The binder covers a patch of the lasso peptide biosynthesis B2 protein from Chloracidobacterium where strands, helices and loops meet, a surface of hydrophobic side chains interspersed with arginines. It is a 79-residue minibinder, and each mutant is made from the running best and compared with it. All structures and binding effects described here are computational predictions, not measurements.

Target sequence: MWVDVGKPSFFVWRQHPLGRIVDCLLWSGWLWFRVRRKTLLEVLDHLDRLPVRASAGAASPETIAQTARAIVRRLPRLGVGECLLRSLVIYAMLRCQQQTDISFVLGAGSLDGLGRPALHCWIEVNGQPLLETNNLGERFRVMFRHRMPRLTTLTP

Starting binder sequence: MKKIKIKIEKKDGVTRITFYLPNGITIVWEIKDGKLTFVEASTDEPIELSPDELQQVLDALAEELGLPPNVRFDRFDFQ

The predicted pose of the binder on its target:
Amino acid sequence: MWVDVGKPSFFVWRQHPLGRIVDCLLWSGWLWFRVRRKTLLEVLDHLDRLPVRASAGAASPETIAQTARAIVRRLPRLGVGECLLRSLVIYAMLRCQQQTDISFVLGAGSLDGLGRPALHCWIEVNGQPLLETNNLGERFRVMFRHRMPRLTTLTP
Amino acid sequence: MKKIKIKIEKKDGVTRITFYLPNGITIVWEIKDGKLTFVEASTDEPIELSPDELQQVLDALAEELGLPPNVRFDRFDFQ
């Protein structure tokens, strides 16, 4: 049973930059509350069960990722890691535009020195990391990959 | 549900945690001054923990960091 309460996709998706920014803000807030109260696996599972509505047009995955990066880095995250919130927002937004072959990836840091983060996460589309440096595989060992379940939109 | 075997070594203010996965892969982490670092894995290939294995790893790391079990993911130090 689906409960549609709290879903942040309130704007018509005409792929207008302002609509994308507002949608990103709403997802950021919704996911911020969820990630503070639930495990990562519970959050991902919840996202995978939300209904997806048809929308007009789609932005490139890179555009979505750049928008999310710009918005999330400027938000008061109150202890939530930037890459975590950014990755979840990208996942949600790409899912809503029915992008295929999306994975949430968690990597363990391969460190050669002081104080670097032990965990990093990112989104891959068609096996390619979004907005990550060329040496990602040298710096982080993939520890967990959550592949988005195939979306089913059937009309009799 | 398969339990991951865990070895914990505490020496000179450093807690070293080794996870022995059912497939023979090992993963090593360290905690010093409340800061978690990844040390090494026994393979150069992606590890790809199952959801159940991931939760067990995170729960064990959280316990050694002094966090409650079933840790909300926001409690780990991400960049």

The first mutant is Ile47→Ser, in a binder loop where the isoleucine rests against target Arg141 and makes a backbone hydrogen bond with target Val142. Predicted affinity decreases sharply. The mutant cannot be placed reliably on the target, so its contacts are unknown, but serine may be too small and polar to cover the arginine's hydrocarbon stem.

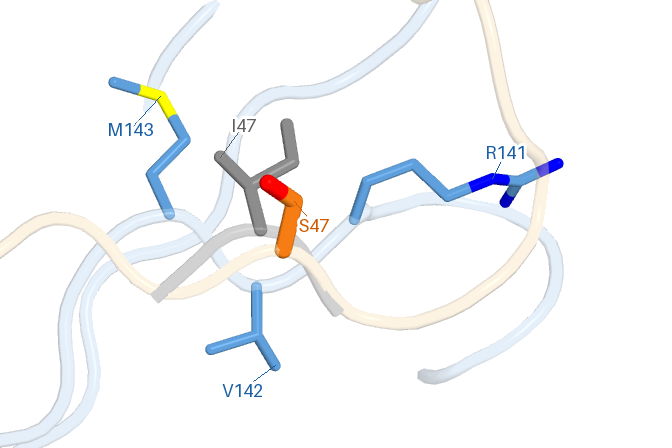
Binder Ile47→Ser, with the old side chain gray, the new one orange, and target Arg141, Val142 and Met143 blue. The close-ups each come from a single predicted structure, whose polar contacts are dashed; the text goes by what most predictions agree on, which may be fewer bonds.

Leu49→Val alters the same loop, at a residue that both lies against target Met143 and pairs with its backbone. This mutant is expected to be a much weaker binder. No dependable pose emerges. Valine is still hydrophobic but shorter and branched nearer the backbone, which suggests that leucine's shape matters.

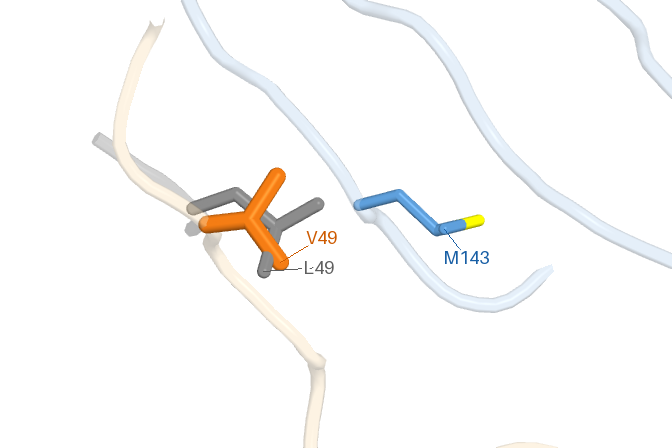
Binder Leu49→Val beside target Met143.

Ile47→Asn returns to the isoleucine that meets target Arg141 and Val142. There is a large decrease in predicted affinity, and the binding geometry is uncertain. Asparagine is closer to isoleucine in size than serine is, so the shared problem is plausibly polarity or the loss of isoleucine's preference for an extended backbone.

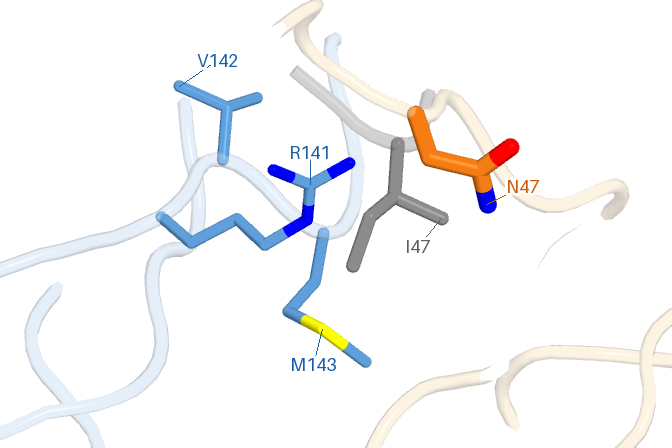
Binder Ile47→Asn with target Arg141, Val142 and Met143.

Glu48→Arg reverses the charge of a binder loop residue that forms salt bridges with target Arg145 and Arg147. A far weaker binder is expected. Although the complex is not modelled with confidence, repulsion is the likely cause, since a positive side chain would face positive partners.

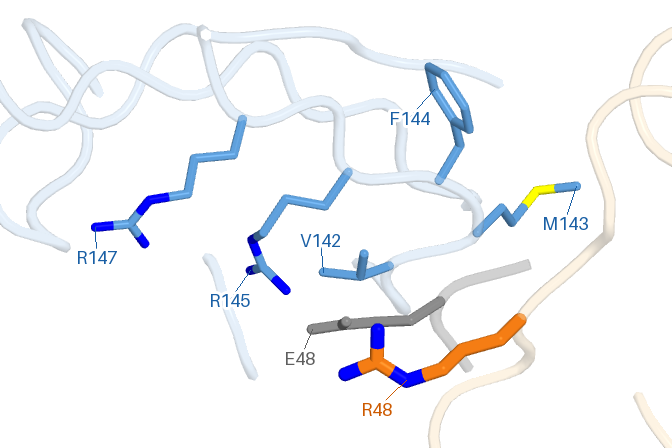
Binder Glu48→Arg near target Phe144, Arg145 and Arg147.

In the binder's first helix, Leu54→Ile changes a side chain that leans on target Phe144. Predicted affinity decreases steeply, with no trustworthy pose to inspect. The two residues are isomers, so the cost may come from moving the branch point, which alters packing and suits a helix less well.

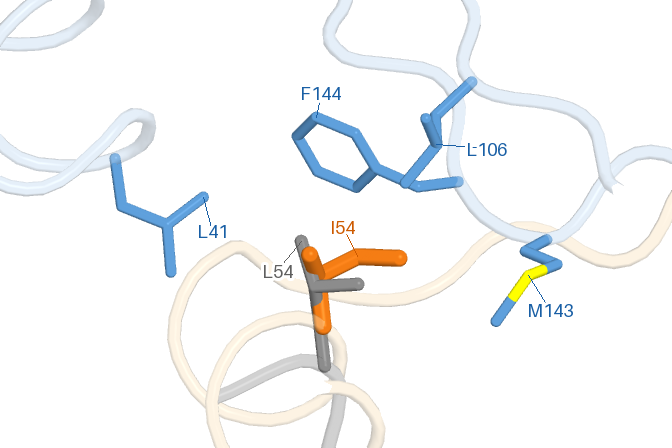
Binder Leu54→Ile among target Leu41, Leu106, Met143 and Phe144.

The next mutant is Ala41→Met/Leu54→Pro/Gln55→Met. Binder Ala41, in the fourth strand, grazes target Arg141; binder Leu54 meets target Phe144; and binder Gln55 brushes target Thr39 and Leu41. The combination is expected to be a much weaker binder, and its placement is unresolved. Proline could disrupt the helix, but the edits cannot be judged separately.

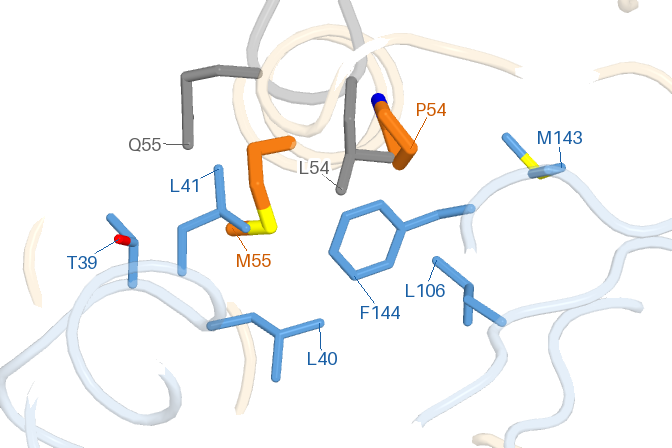
Binder Leu54→Pro/Gln55→Met with target Thr39, Leu41, Leu106 and Phe144.

Phe38→Ile/Leu49→Tyr/Gln79→Phe spans the interface. Binder Phe38 covers target Ala108 and Gly109, and binder Leu49 pairs with target Met143. The binder's terminal Gln79 touches target Pro117 and hydrogen-bonds to target His120 and the backbone of target Cys83. Predicted affinity decreases greatly. There is no reliable structure, and altered packing or the loss of glutamine's amide could each contribute.

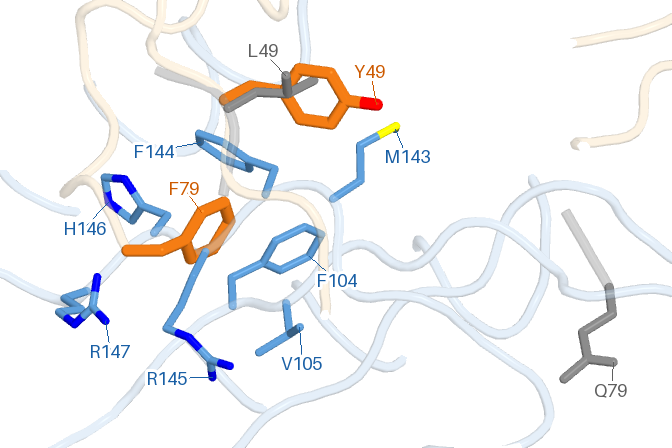
Binder Leu49→Tyr/Gln79→Phe laid onto the earlier design's pose, with target residues including Phe104, Val105, Met143 and Phe144.

Leu49→Pro again replaces the binder's partner for target Met143. The mutant is expected to be a weaker binder, with contacts that remain uncertain. Proline lacks both leucine's reach and a backbone NH, either of which could matter, though neither explains why it costs less than valine.

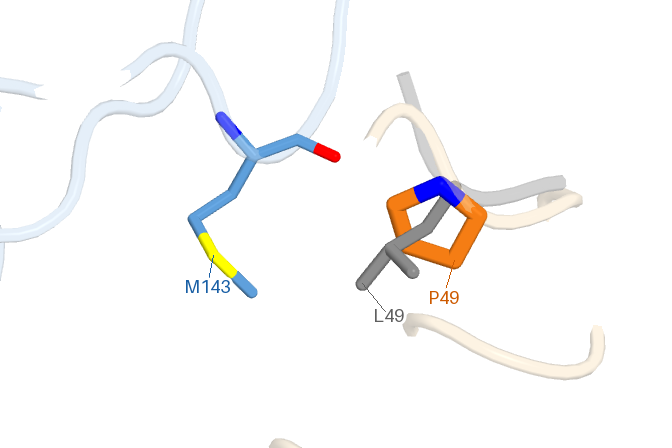
Binder Leu49→Pro next to target Met143.

In Glu48→Lys/Gln55→Val/Phe78→Val, the original glutamate pairs with target Arg145 and Arg147, and the glutamine skims target Thr39 and Leu41. The phenylalanine, in the binder's tail, nestles among target Cys83, Leu84, Leu106, Leu119, His120 and Cys121. Predicted affinity decreases by a wide margin, and no clear pose results. Charge reversal may be enough, as with Glu48→Arg, but this mutant does not isolate it.

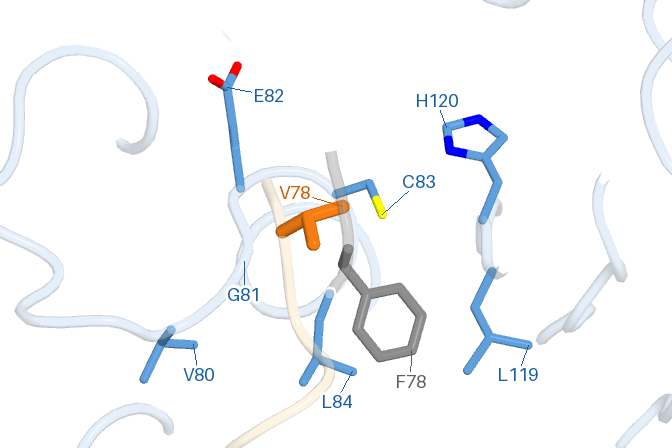
Binder Phe78→Val laid onto the earlier design's pose, with target Cys83, Leu84, Leu119 and His120.

Still on the starting design, Asp74→His edits a tail residue that forms a salt bridge with target Arg36 and contacts target Val80. Predicted affinity increases, and this mutant becomes the running best. The histidine lies against target Val35, Arg36 and Val80 and hydrogen-bonds to the Val35 backbone. The ring's broader packing and the new bond apparently outweigh the lost salt bridge.

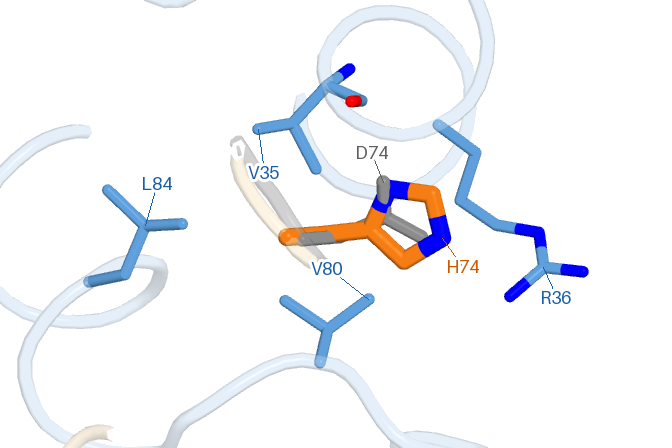
Binder Asp74→His with target Val35, Arg36, Val80 and Leu84.

Thr37→Ser/Val71→Lys/Asp77→Pro is added on that background. Here binder Thr37 only skirts target Gly115, Arg116 and Ala118, binder Val71 has no consistent partner, and binder Asp77 lightly touches target Pro117, Ala118 and Leu119. The result is expected to be a stronger binder, and all three edits are carried forward.

Binder Pro77 now makes backbone hydrogen bonds with target Ala118 and Leu119. Binder Ser37 meets target Leu111, as threonine did in the starting design, and binder Lys71 grazes target Val35 and Arg36. Elsewhere, binder Glu45 gains a backbone hydrogen bond to target Arg141, while binder Pro46 loses its packing against target Val142. Proline may hold the tail in a shape suited to backbone pairing, but the credit belongs to the set.

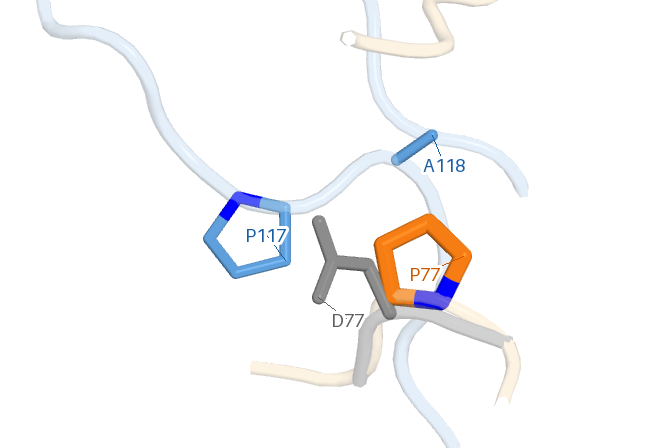
Binder Asp77→Pro beside target Pro117 and Ala118.

Asn70→Asp puts a negative charge on a loop residue in marginal contact with target Thr39. Predicted affinity is essentially unchanged, so the edit is not kept. The aspartate has no lasting target contact, and binder Gln79 loses its packing against target His120. Position 70 is probably too peripheral for this charge to matter.

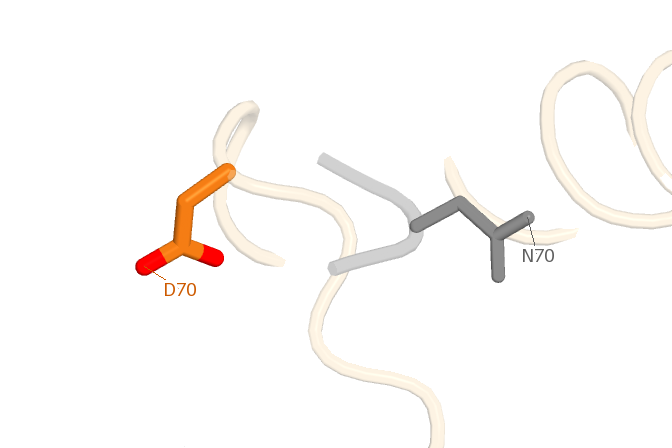
Binder Asn70→Asp, with the old binder laid onto the new pose and no target residue close enough to draw.

Ile8→Val trims a residue in the binder's first strand that makes no steady contact with the target. The mutant is expected to bind about as well, and the running best stands. Valine likewise finds no partner, which likely explains the neutral result, although binder Ile47 loses a contact with target Met143.

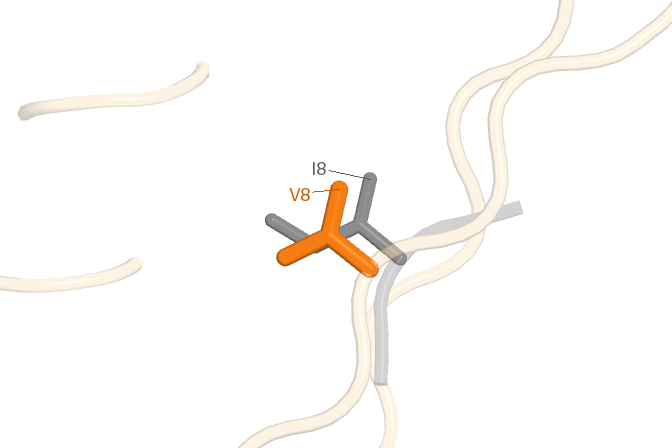
Binder Ile8→Val, with no target residue near enough to show.

Phe76→Leu replaces a tail aromatic that sits against target Leu119. An increase in predicted affinity makes this the running best. Leucine keeps that contact, and new packing appears elsewhere: binder Leu54 with target Leu106, binder Gln55 with target Thr39, and binder Phe73 with target Val35. The smaller side chain may let the tail and helix settle more closely.

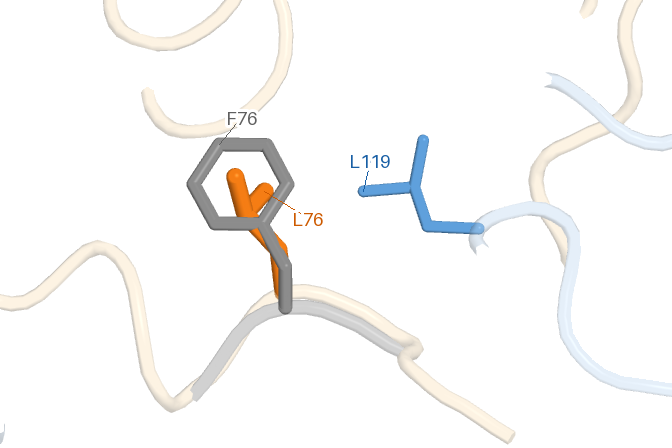
Binder Phe76→Leu beside target Leu119.

Leu54→His changes the helix residue that now touches both target Leu106 and Phe144. This mutant is expected to be a far weaker binder. Histidine retains both partners and reaches target Leu40, while binder Phe38 gains a backbone hydrogen bond to target Ser110. Those contacts do not explain the loss, but burying a polar ring among hydrophobic side chains is probably costly.

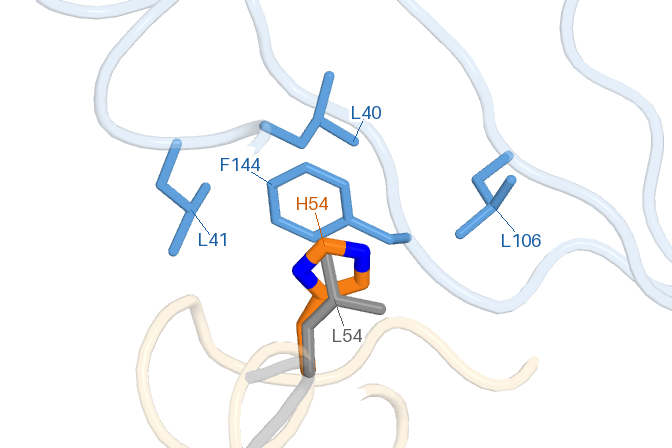
Binder Leu54→His among target Leu40, Leu41, Leu106 and Phe144.

Leu54→Ala shortens the same leucine beside target Leu106 and Phe144. Predicted affinity decreases drastically. Alanine reaches only Phe144, although binder Pro51 and Leu58 pick up contacts with target Phe144 and Leu106, respectively. Backbone hydrogen bonds from binder Phe38 to target Gly109 and from binder Gln79 to target Glu82 disappear. Alanine suits a helix, so this result, alongside isoleucine and histidine, suggests a site that needs leucine's particular hydrophobic shape.

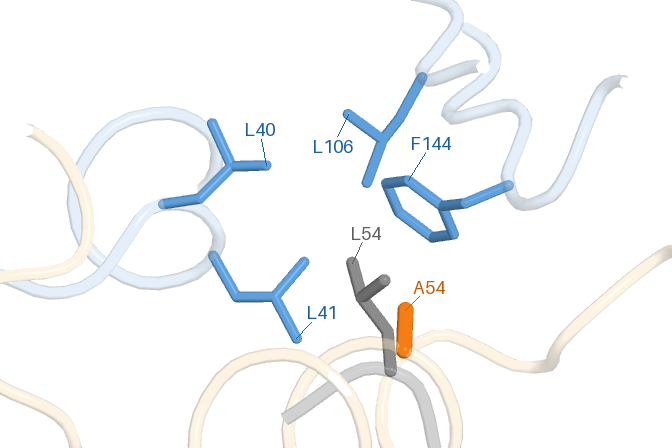
Binder Leu54→Ala with target Leu40, Leu41, Leu106 and Phe144.

Phe78→Val, now on its own, removes the ring lodged among target Cys83, Leu84, Leu106, Leu119 and Cys121. A weaker binder is expected. Valine touches only target Leu119, and binder Leu54 loses contact with target Leu106. The short side chain probably leaves this hydrophobic pocket underfilled.

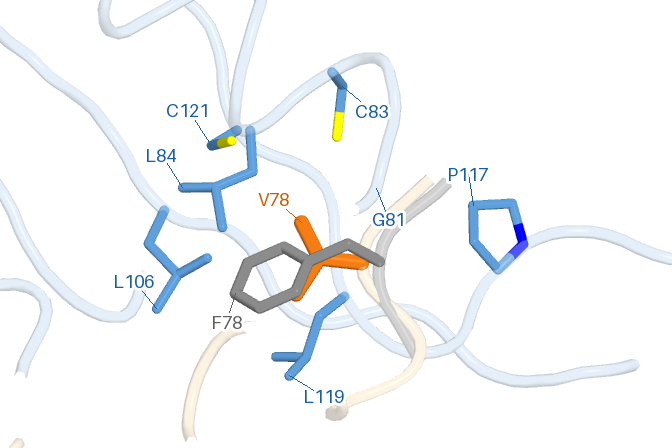
Binder Phe78→Val with target Cys83, Leu84, Leu106, Leu119 and Cys121.

The best design overall carries Thr37→Ser/Val71→Lys/Asp74→His/Phe76→Leu/Asp77→Pro. It is expected to be a much stronger binder than the start, and its interface is modelled with confidence.

Final binder sequence: MKKIKIKIEKKDGVTRITFYLPNGITIVWEIKDGKLSFVEASTDEPIELSPDELQQVLDALAEELGLPPNKRFHRLPFQ

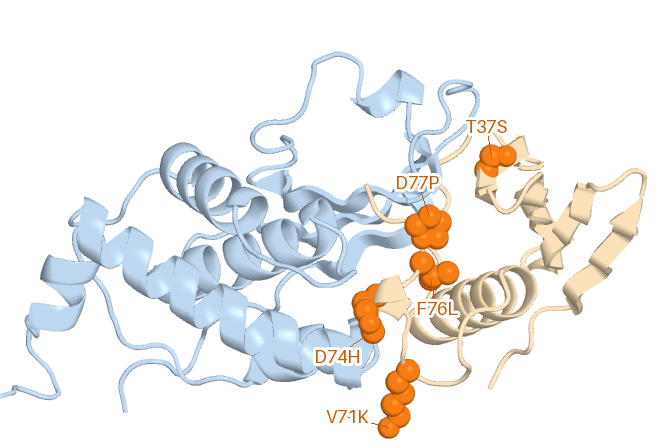
The whole final complex, with the target pale blue, the binder pale orange, and side chains that differ from the start as orange spheres.

The predictions favor a binder that combines backbone pairing with closely fitted hydrophobic side chains. Along the target strand from Arg141 to Arg147, that means leucine at binder position 49 and an acidic Glu48 facing the arginines. Isoleucine is preferred at binder position 47 over the polar residues tried, even though it is not among the final design's main contacts. In the helix, binder Leu54 suits target Leu106 and Phe144. Binder Trp29, Phe38 and Phe73 add aromatic packing, and binder Gln79 adds hydrogen bonds, though none is tested alone.

In the binder's tail, the predictions favor histidine at 74 beside target Val35, leucine at 76 against target Leu119, and a large hydrophobic ring at 78. Binder Pro77 is favored as part of a set with Ser37 and Lys71. The binder changes they argue against are a positive charge at 48, small polar residues at 47, valine or proline at 49, a smaller, polar or differently branched side chain at 54, and shrinking Phe78 to valine.